The target was a SnoaL-like domain-containing protein from Actinomycetes.

Target sequence: MTDLNDLAHRYAALWNEPDAETRRAAVAGLFAADAAHYTPTREFHGHAELEERVAGAYEQWVAPGTYVFRAGAGAEGHHHAVRLTWEMVRRDTGEVDSVGFDFLVLDEHGLIRSDHQFVGR

Starting nanobody, numbered sequentially along the chain: QVQLQESGGGLVQAGGSLRLSCTTSGFTSRSGFDSWFRQAPGEEREFVGEIFVRTGRTRYADSVKGRFTISRDNAKNTFYLQMNSLKTEDTAVYYCARDPWYDLFDGPEGNGPWGQGTQVTVSS

Computed backbone of the complex, before any changes:
């Protein structure tokens, strides 16, 4: 899995997924079983915690119909590290309210082993 | 709606131990984190530690690592803060919180419903 554009789109799509079973499968398809996801104040370890993190963000930001997440431009990678960006976009105006940045480290199978997420305003 | 009630605070000498309890009632659809925070007079509320309810995984502020332990009793809807080797710097009002949302932008200290607090005073 070396197509960084595909990875970035699949990553963003995960956060918009309303169906719990589809979301669970998407987490397993993107993240290693022992993956760690870091935000500035929280940590999430393994698929079960990641599923809760993703579900919570969906319920807070996407489910009400106000926002959608989308892949940003310019994903870059080397030596199993990937930097990608994403946008939180208002559905009614198309305005970008927030931009996020993730630093990922992939395992030998192309799954995310670690994910440091930074969110702007 | 979730309601939280702390208990177990009191006066204790430095080096001593105290166990705080937080009883929760009401439920949200999401478990999230159960957390302890504390606030000394004239200071901002600070994170002490948390437990990820679904998995039992814990995390602690550096200032309390190795001395404080969080646990849950799911049958009683109660979680605990065991405080050992107490120091005068641990004097504060302790608050429990439940955060069913994993805030995208801000940290956990501002988002949960809070209990009313229980005073812990550590004397030298």

Nothing was tested at the bench: the structures and all effects on binding are a model's predictions.

Round 1 made S31K in the nanobody's CDR1, where Ser31 had no lasting contact with the target. The mutant was predicted to bind better and became the parent sequence. Lys31 lay against the target's helical Glu52, which also accepted a backbone hydrogen bond from binder Gly32. Binder Asp106 and Glu109 reached target Thr41, while binder Arg30 lost its salt bridge to target Glu59. A long, positive side chain probably suited this acidic helix.

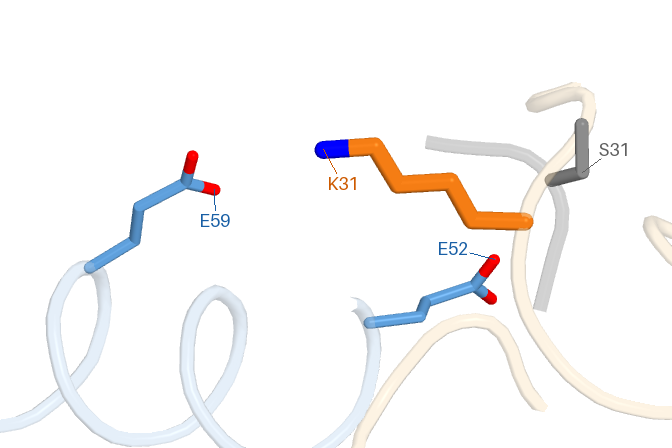
S31K beside target Glu52 and Glu59, with the old side chain gray, the new one orange and target residues blue. These views use one predicted model apiece and draw its polar contacts as dashes; some don't hold up in repeat predictions, and the text doesn't count them.

Round 2 combined R54S/D99N/P108Y. In CDR2, Arg54 had touched target Ala48 and formed salt bridges with Glu51 and Glu52. In CDR3, Asp99 had paired with target Arg42, and Pro108 had no steady partner. Predicted binding was stronger, and all three mutations were carried forward. Ser54 hydrogen-bonded to target Glu52, Tyr108 rested on target Thr41, and Asn99 only grazed target Arg42, which gained a hydrogen bond from binder Asn111. The old salt bridges were apparently dispensable, though no single mutation could be credited.

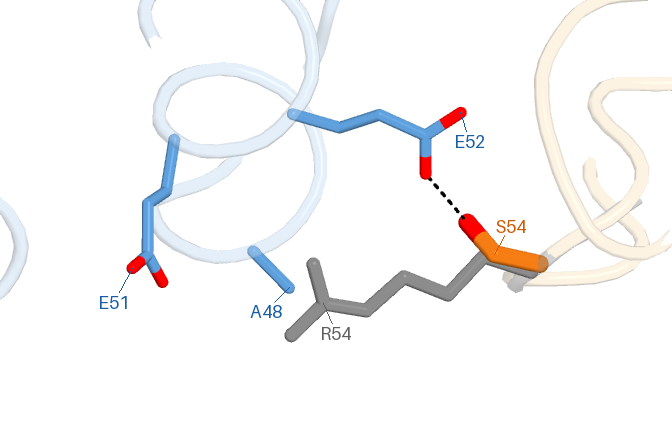
R54S with target Ala48, Glu51 and Glu52.

Round 3 tried F33R in CDR1, where Phe33 had lain against Arg42 and Phe44 on a target strand. The mutant was predicted to bind far worse, and no reliable complex emerged. Arginine probably sacrificed aromatic packing while bringing a like charge up to target Arg42.

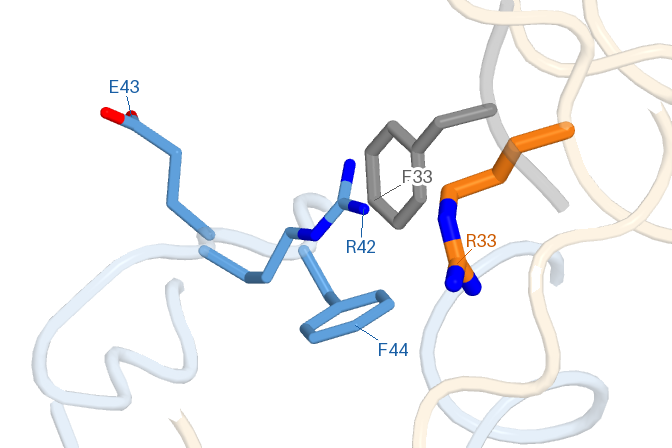
F33R with target Arg42, Glu43 and Phe44.

Round 4 made F52M/N99D/D106G. Phe52 in CDR2 had covered target Phe44, Glu49 and Glu52, Asn99 had brushed target Arg42, and Asp106 had hydrogen-bonded to target Thr39, Thr41 and the Arg42 backbone. This was a poorer predicted binder. Met52 kept the same neighbors and Asp99 regained its salt bridge, but Gly106 hardly reached target Thr41. Losing the ring, the hydrogen bonds or both may have outweighed the restored charge pair.

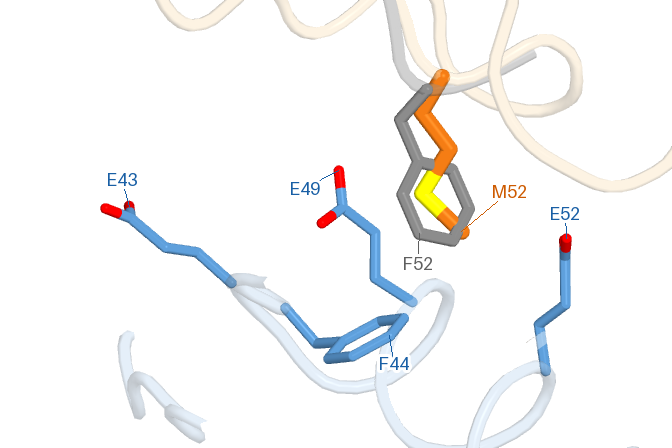
F52M with target Glu43, Phe44, Glu49 and Glu52.

Round 5 introduced W101N in CDR3, where Trp101 had no persistent target contact. Predicted binding was essentially unchanged, and the mutation was not kept. Asn101 met target Phe44 and hydrogen-bonded to target Glu52. The new bond may only have repaid the cost of stripping water from the polar groups.

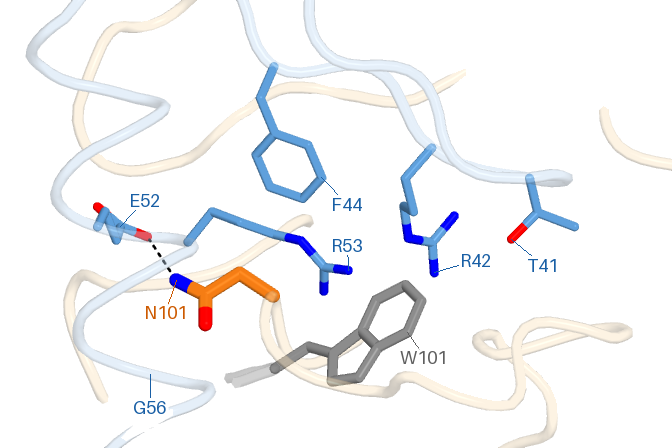
W101N with target Arg42, Phe44, Glu52 and Arg53.

Round 6 tested F52P, replacing the ring that spanned target Phe44, Glu49 and Glu52. The mutation was expected to reduce affinity greatly, and the nanobody could not be placed with confidence. Proline probably left that surface uncovered and may also have distorted CDR2.

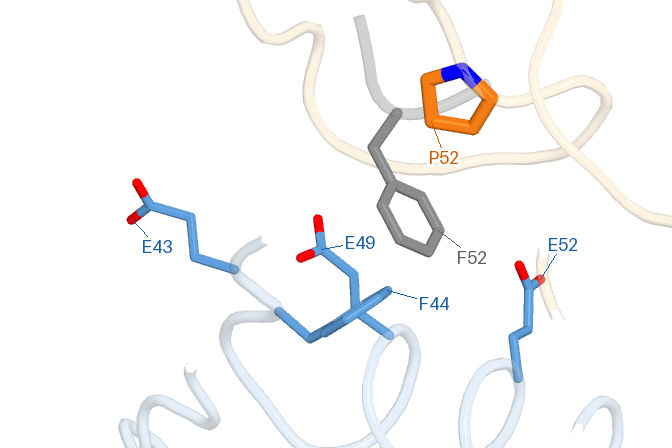
F52P with target Glu43, Phe44, Glu49 and Glu52.

Round 7 made F52M alone, at the same ring over target Phe44, Glu49 and Glu52. Predicted binding was weaker, although Met52 touched all the same residues. A flat, rigid aromatic presumably fitted against target Phe44 better than a flexible thioether did. This mutation could therefore explain at least part of the loss in round 4.

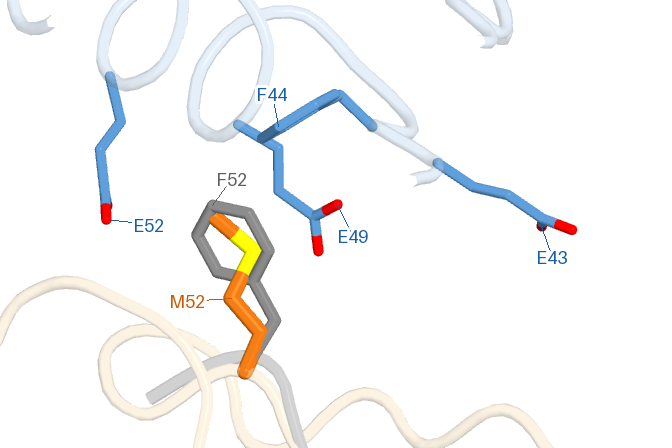
F52M among target Glu43, Phe44, Glu49 and Glu52.

Round 8 paired F52M/F105D. Besides the ring over target Phe44, this replaced CDR3's Phe105, which had nestled among target Trp61, Met88, Ser98, Val119 and Arg121. The pair was inferior by the score. Met52 held its contacts, but Asp105 lay at target Pro40 and hydrogen-bonded to Thr41, while binder Asp106 lost its bonds to target Thr39 and Thr41. A carboxylate probably did not suit the largely hydrophobic pocket, though its cost could not be separated from that of F52M.

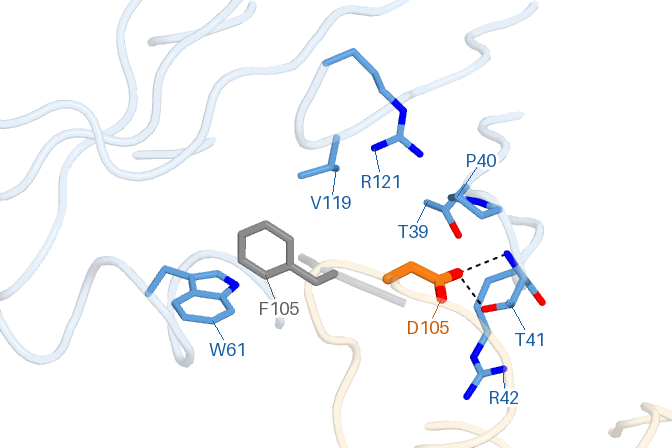
F105D with target Pro40, Thr41, Trp61, Val119 and Arg121.

Round 9 brought L104F/G107P into CDR3. Leu104 had sat against target Trp61, Phe69, Trp86 and Val119, and Gly107 had skimmed target Thr41. The mutant was predicted to bind worse. Phe104 lay on target Arg53, away from the hydrophobic cluster, Pro107 met target Thr41, and binder Asp103 and Asp106 lost hydrogen bonds. Either the larger side chain or the stiffer backbone could have unseated the loop.

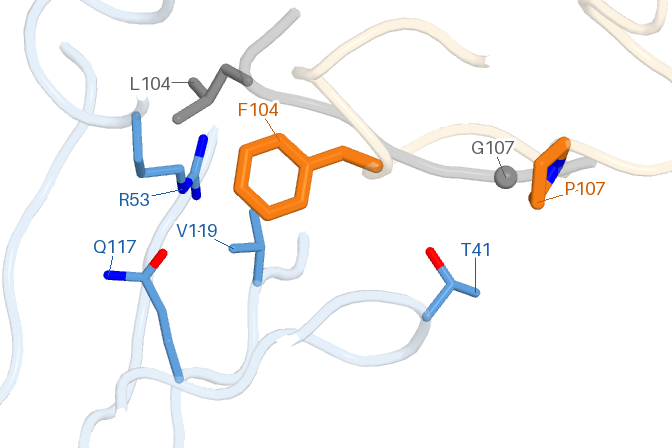
L104F/G107P with target Thr41, Arg53, Gln117 and Val119, the old binder laid onto the new pose.

Round 10 made F33W/Y102A. Phe33 had contacted target Arg42 and Phe44, and Tyr102 in CDR3 had leaned on target Glu52. The combination was expected to reduce affinity. Trp33 retained the old partners, while Ala102 touched target Phe44 and Arg53. The contacts offered no clear explanation for the loss.

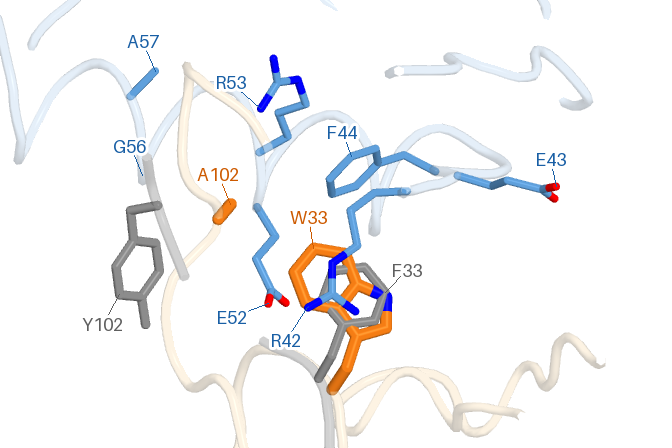
F33W/Y102A with target Arg42, Phe44, Glu52 and Arg53.

Round 11 tried S54P, at the CDR2 serine that hydrogen-bonded to target Glu52. Predicted binding was much weaker. Pro54 still touched that glutamate but made no hydrogen bond, and binder Lys31 and Gly32 both lost hold of it. Unlike serine or the original arginine, proline has no hydrogen-bond donor and restricts the backbone, which may have disturbed both loops around the glutamate.

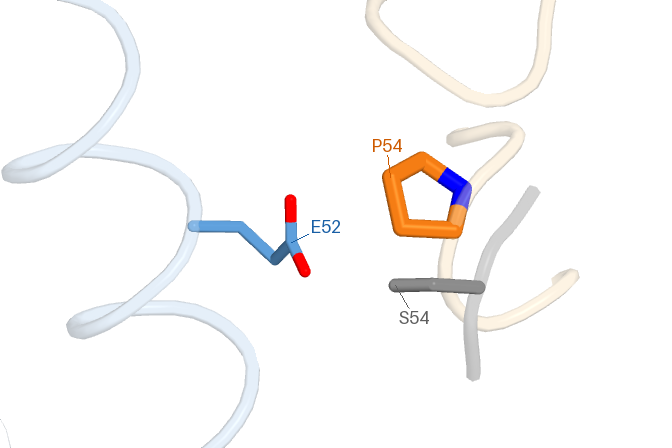
S54P beside target Glu52.

Round 12 combined S35Y/N111Y. Ser35 had been in marginal contact with target Arg42, to which Asn111 hydrogen-bonded. The mutant was about level by the score and was set aside. The nanobody shifted, with Tyr111 against target Thr41 and Tyr35 still peripheral. Binder Asn99 gained a hydrogen bond to target Arg42 and binder Phe105 reached target Trp15, but binder Glu50 lost its salt bridge to that arginine. Such gains and losses plausibly canceled.

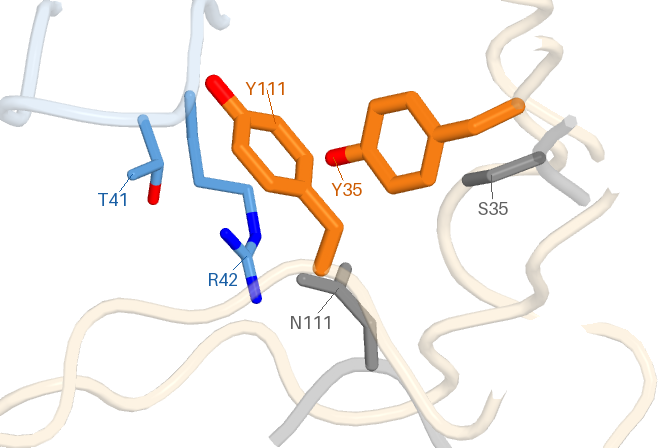
S35Y/N111Y with target Thr41 and Arg42.

Round 13 made K31Y/R57N. Lys31 had rested on target Glu52, while Arg57 in CDR2 had bonded to the target's Glu43 backbone, lain against His45 and formed a salt bridge with Glu49. This was a far poorer predicted binder, with no dependable binding geometry. Removing positive charges that faced an acidic surface was a likely cause, although either mutation might have dominated.

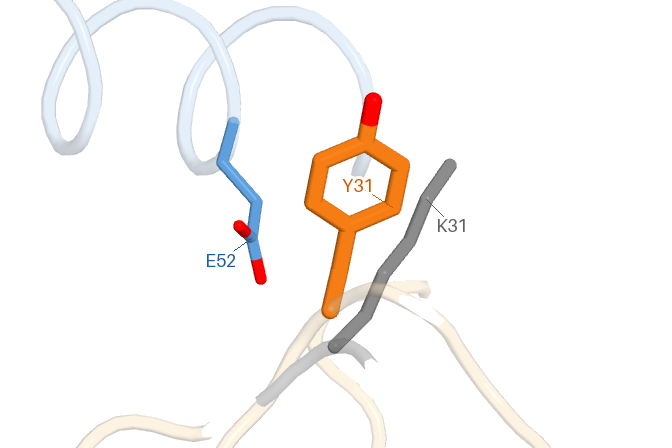
K31Y near target Glu52, the variant laid onto the earlier design's pose.

Round 14 tested F52K/L104V, changing both the ring over target Phe44 and the leucine against target Trp61, Phe69, Trp86 and Val119. The mutant was predicted to bind far worse, and its placement was too uncertain to read contacts from. Given the other replacements of binder Phe52, losing the ring was a reasonable suspect, even with glutamates nearby to attract lysine. The valine's share remained unknown.

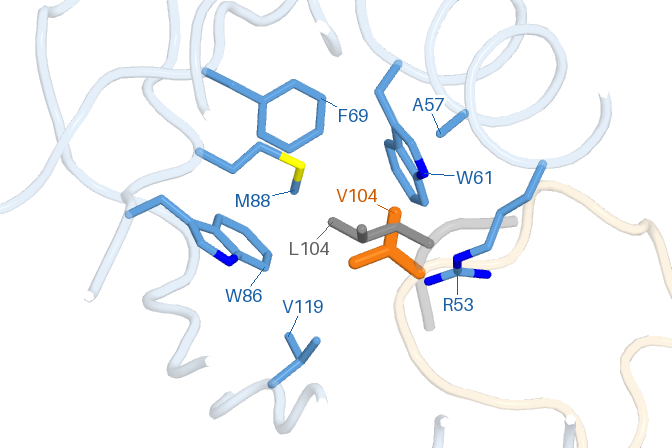
L104V with target Trp61, Phe69, Trp86 and Val119.

Round 15 joined F52M/W101N/F105K. Phe52 had covered the target's Phe44 patch, Trp101 had no regular partner, and Phe105 had lain by target Trp61, Met88 and Val119. The result was inferior by the score. Met52 kept its neighbors, Asn101 again met target Phe44 and Glu52, and Lys105 traded the pocket for a salt bridge with target Asp97. Binder Leu104 also lost target Trp86. Reduced hydrophobic burial may have contributed, but F52M was already unfavorable alone.

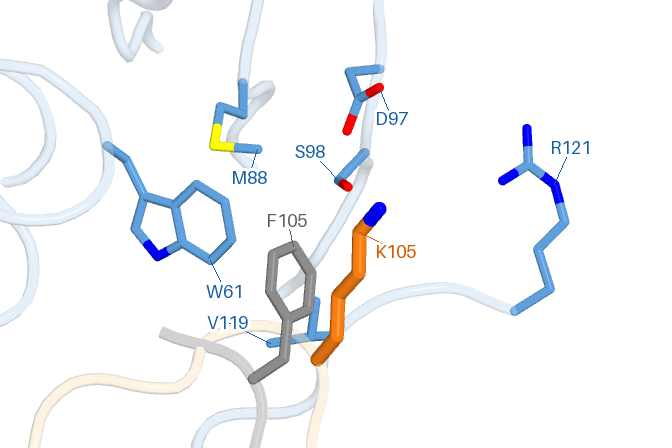
F105K with target Trp61, Met88, Asp97 and Val119.

Round 16 made W101N/L104A. Trp101 had lacked a stable contact, whereas Leu104 had engaged target Trp61, Phe69, Trp86 and Val119. The pair was expected to enhance affinity and became the parent sequence. Both new side chains made only glancing contact, but their neighbors rearranged. Binder Phe105 left target Val119, took over Phe69 and Trp86, and reached Trp15 and Ala57, while binder Tyr102 gained target Arg42. Shrinking residue 104 probably made room for the phenyl ring in the pocket. Since W101N alone had been neutral, the gain seemed to require L104A, by itself or in combination.

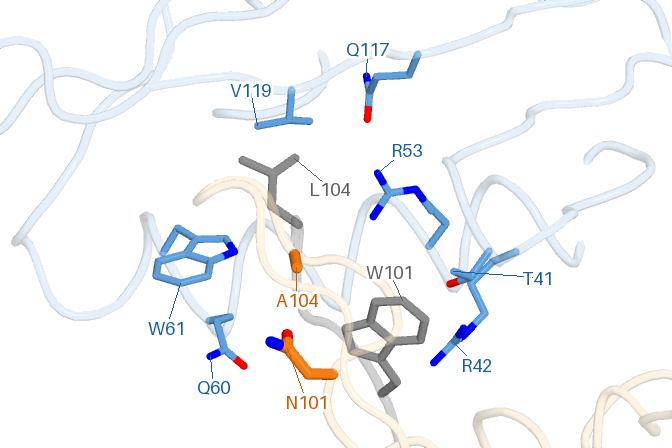
W101N/L104A with target Arg42, Arg53, Gln60, Trp61 and Val119.

Round 17 tried F33L/N99Y/Y102Q. Phe33 had lain on target Arg42 and Phe44, and Asn99 had just reached that arginine. Tyr102 had by now contacted target Arg42, Phe44 and Arg53 and hydrogen-bonded to Glu52. Predicted binding was far weaker. In a shifted complex, Leu33 lost target Phe44, Tyr99 stayed marginal, and Gln102 touched target Phe44 and Glu52 without the hydrogen bond. Binder Phe105 and Asp106 lost contacts too. Stripping aromatic rings from around target Phe44 plausibly loosened the wider interface.

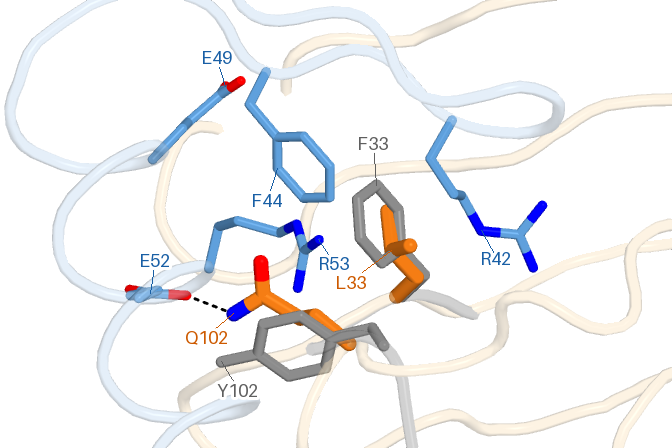
F33L/Y102Q with target Arg42, Phe44, Glu52 and Arg53, the old binder laid onto the new pose.

Round 18 combined F52M/F105G/N111Y. Phe52 had covered the target's Phe44 patch, Phe105 had filled its aromatic pocket, and Asn111 had hydrogen-bonded to its Arg42. The mutant was predicted to bind worse. Met52 and Tyr111 preserved the old contacts, but Gly105 merely brushed target Thr41. The nanobody shifted, and its Gly32 and Arg57 lost hydrogen bonds. Taking the ring out of the pocket probably hurt, although F52M again clouded the comparison.

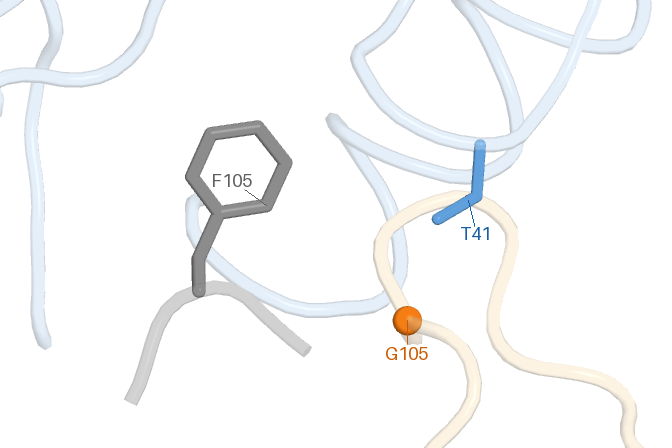
F105G near target Thr41, the old binder laid onto the new pose.

The best design was the one from round 16, carrying S31K/R54S/D99N/W101N/L104A/P108Y. It was predicted to bind far better than the starting nanobody, with a confidently modeled interface.

Final sequence: QVQLQESGGGLVQAGGSLRLSCTTSGFTSRKGFDSWFRQAPGEEREFVGEIFVSTGRTRYADSVKGRFTISRDNAKNTFYLQMNSLKTEDTAVYYCARNPNYDAFDGYEGNGPWGQGTQVTVSS

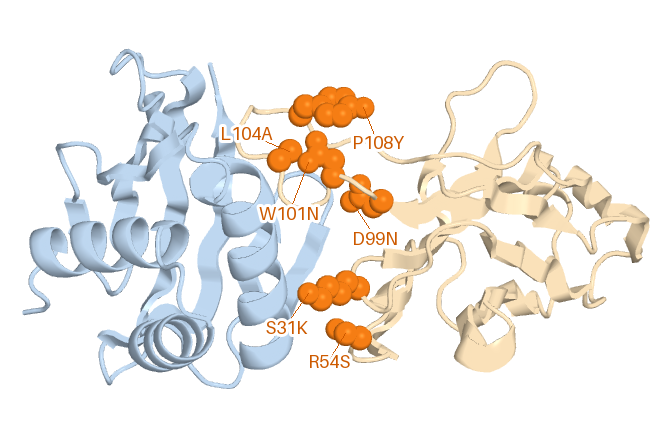
The final complex, with the target pale blue, the binder pale orange and side chains that differ from the start as orange spheres.

The predictions favored a binder that surrounded the target's Phe44 with aromatic rings, supplied by Phe33, Phe52 and Tyr102. The evidence was clearest at binder position 52, where even methionine fell short. They also favored Phe105 in the pocket lined by target Trp15, Trp61, Phe69 and Trp86, with a small residue such as alanine at binder position 104, apparently to leave it room.

Around those rings, the preferred chemistry was polar. The target's acidic Glu49 and Glu52 were met by positive side chains at binder positions 31 and 57, small hydroxyl side chains at 54 and 55, and the backbone of binder Gly32. Binder Arg59, Glu109, Gly110 and Asn111 hydrogen-bonded along the target's stretch from Thr39 to Arg42.

The predictions argued against proline at binder positions 52 and 54, arginine at 33, and giving up the ring at 52. Less certainly, because the mutations came in groups, they disfavored a charged residue or glycine at 105, phenylalanine at 104, and removing the positive charges at 31 and 57 together. An added salt bridge or hydrogen bond was no guarantee of stronger predicted binding, particularly when aromatic packing was lost in the same design.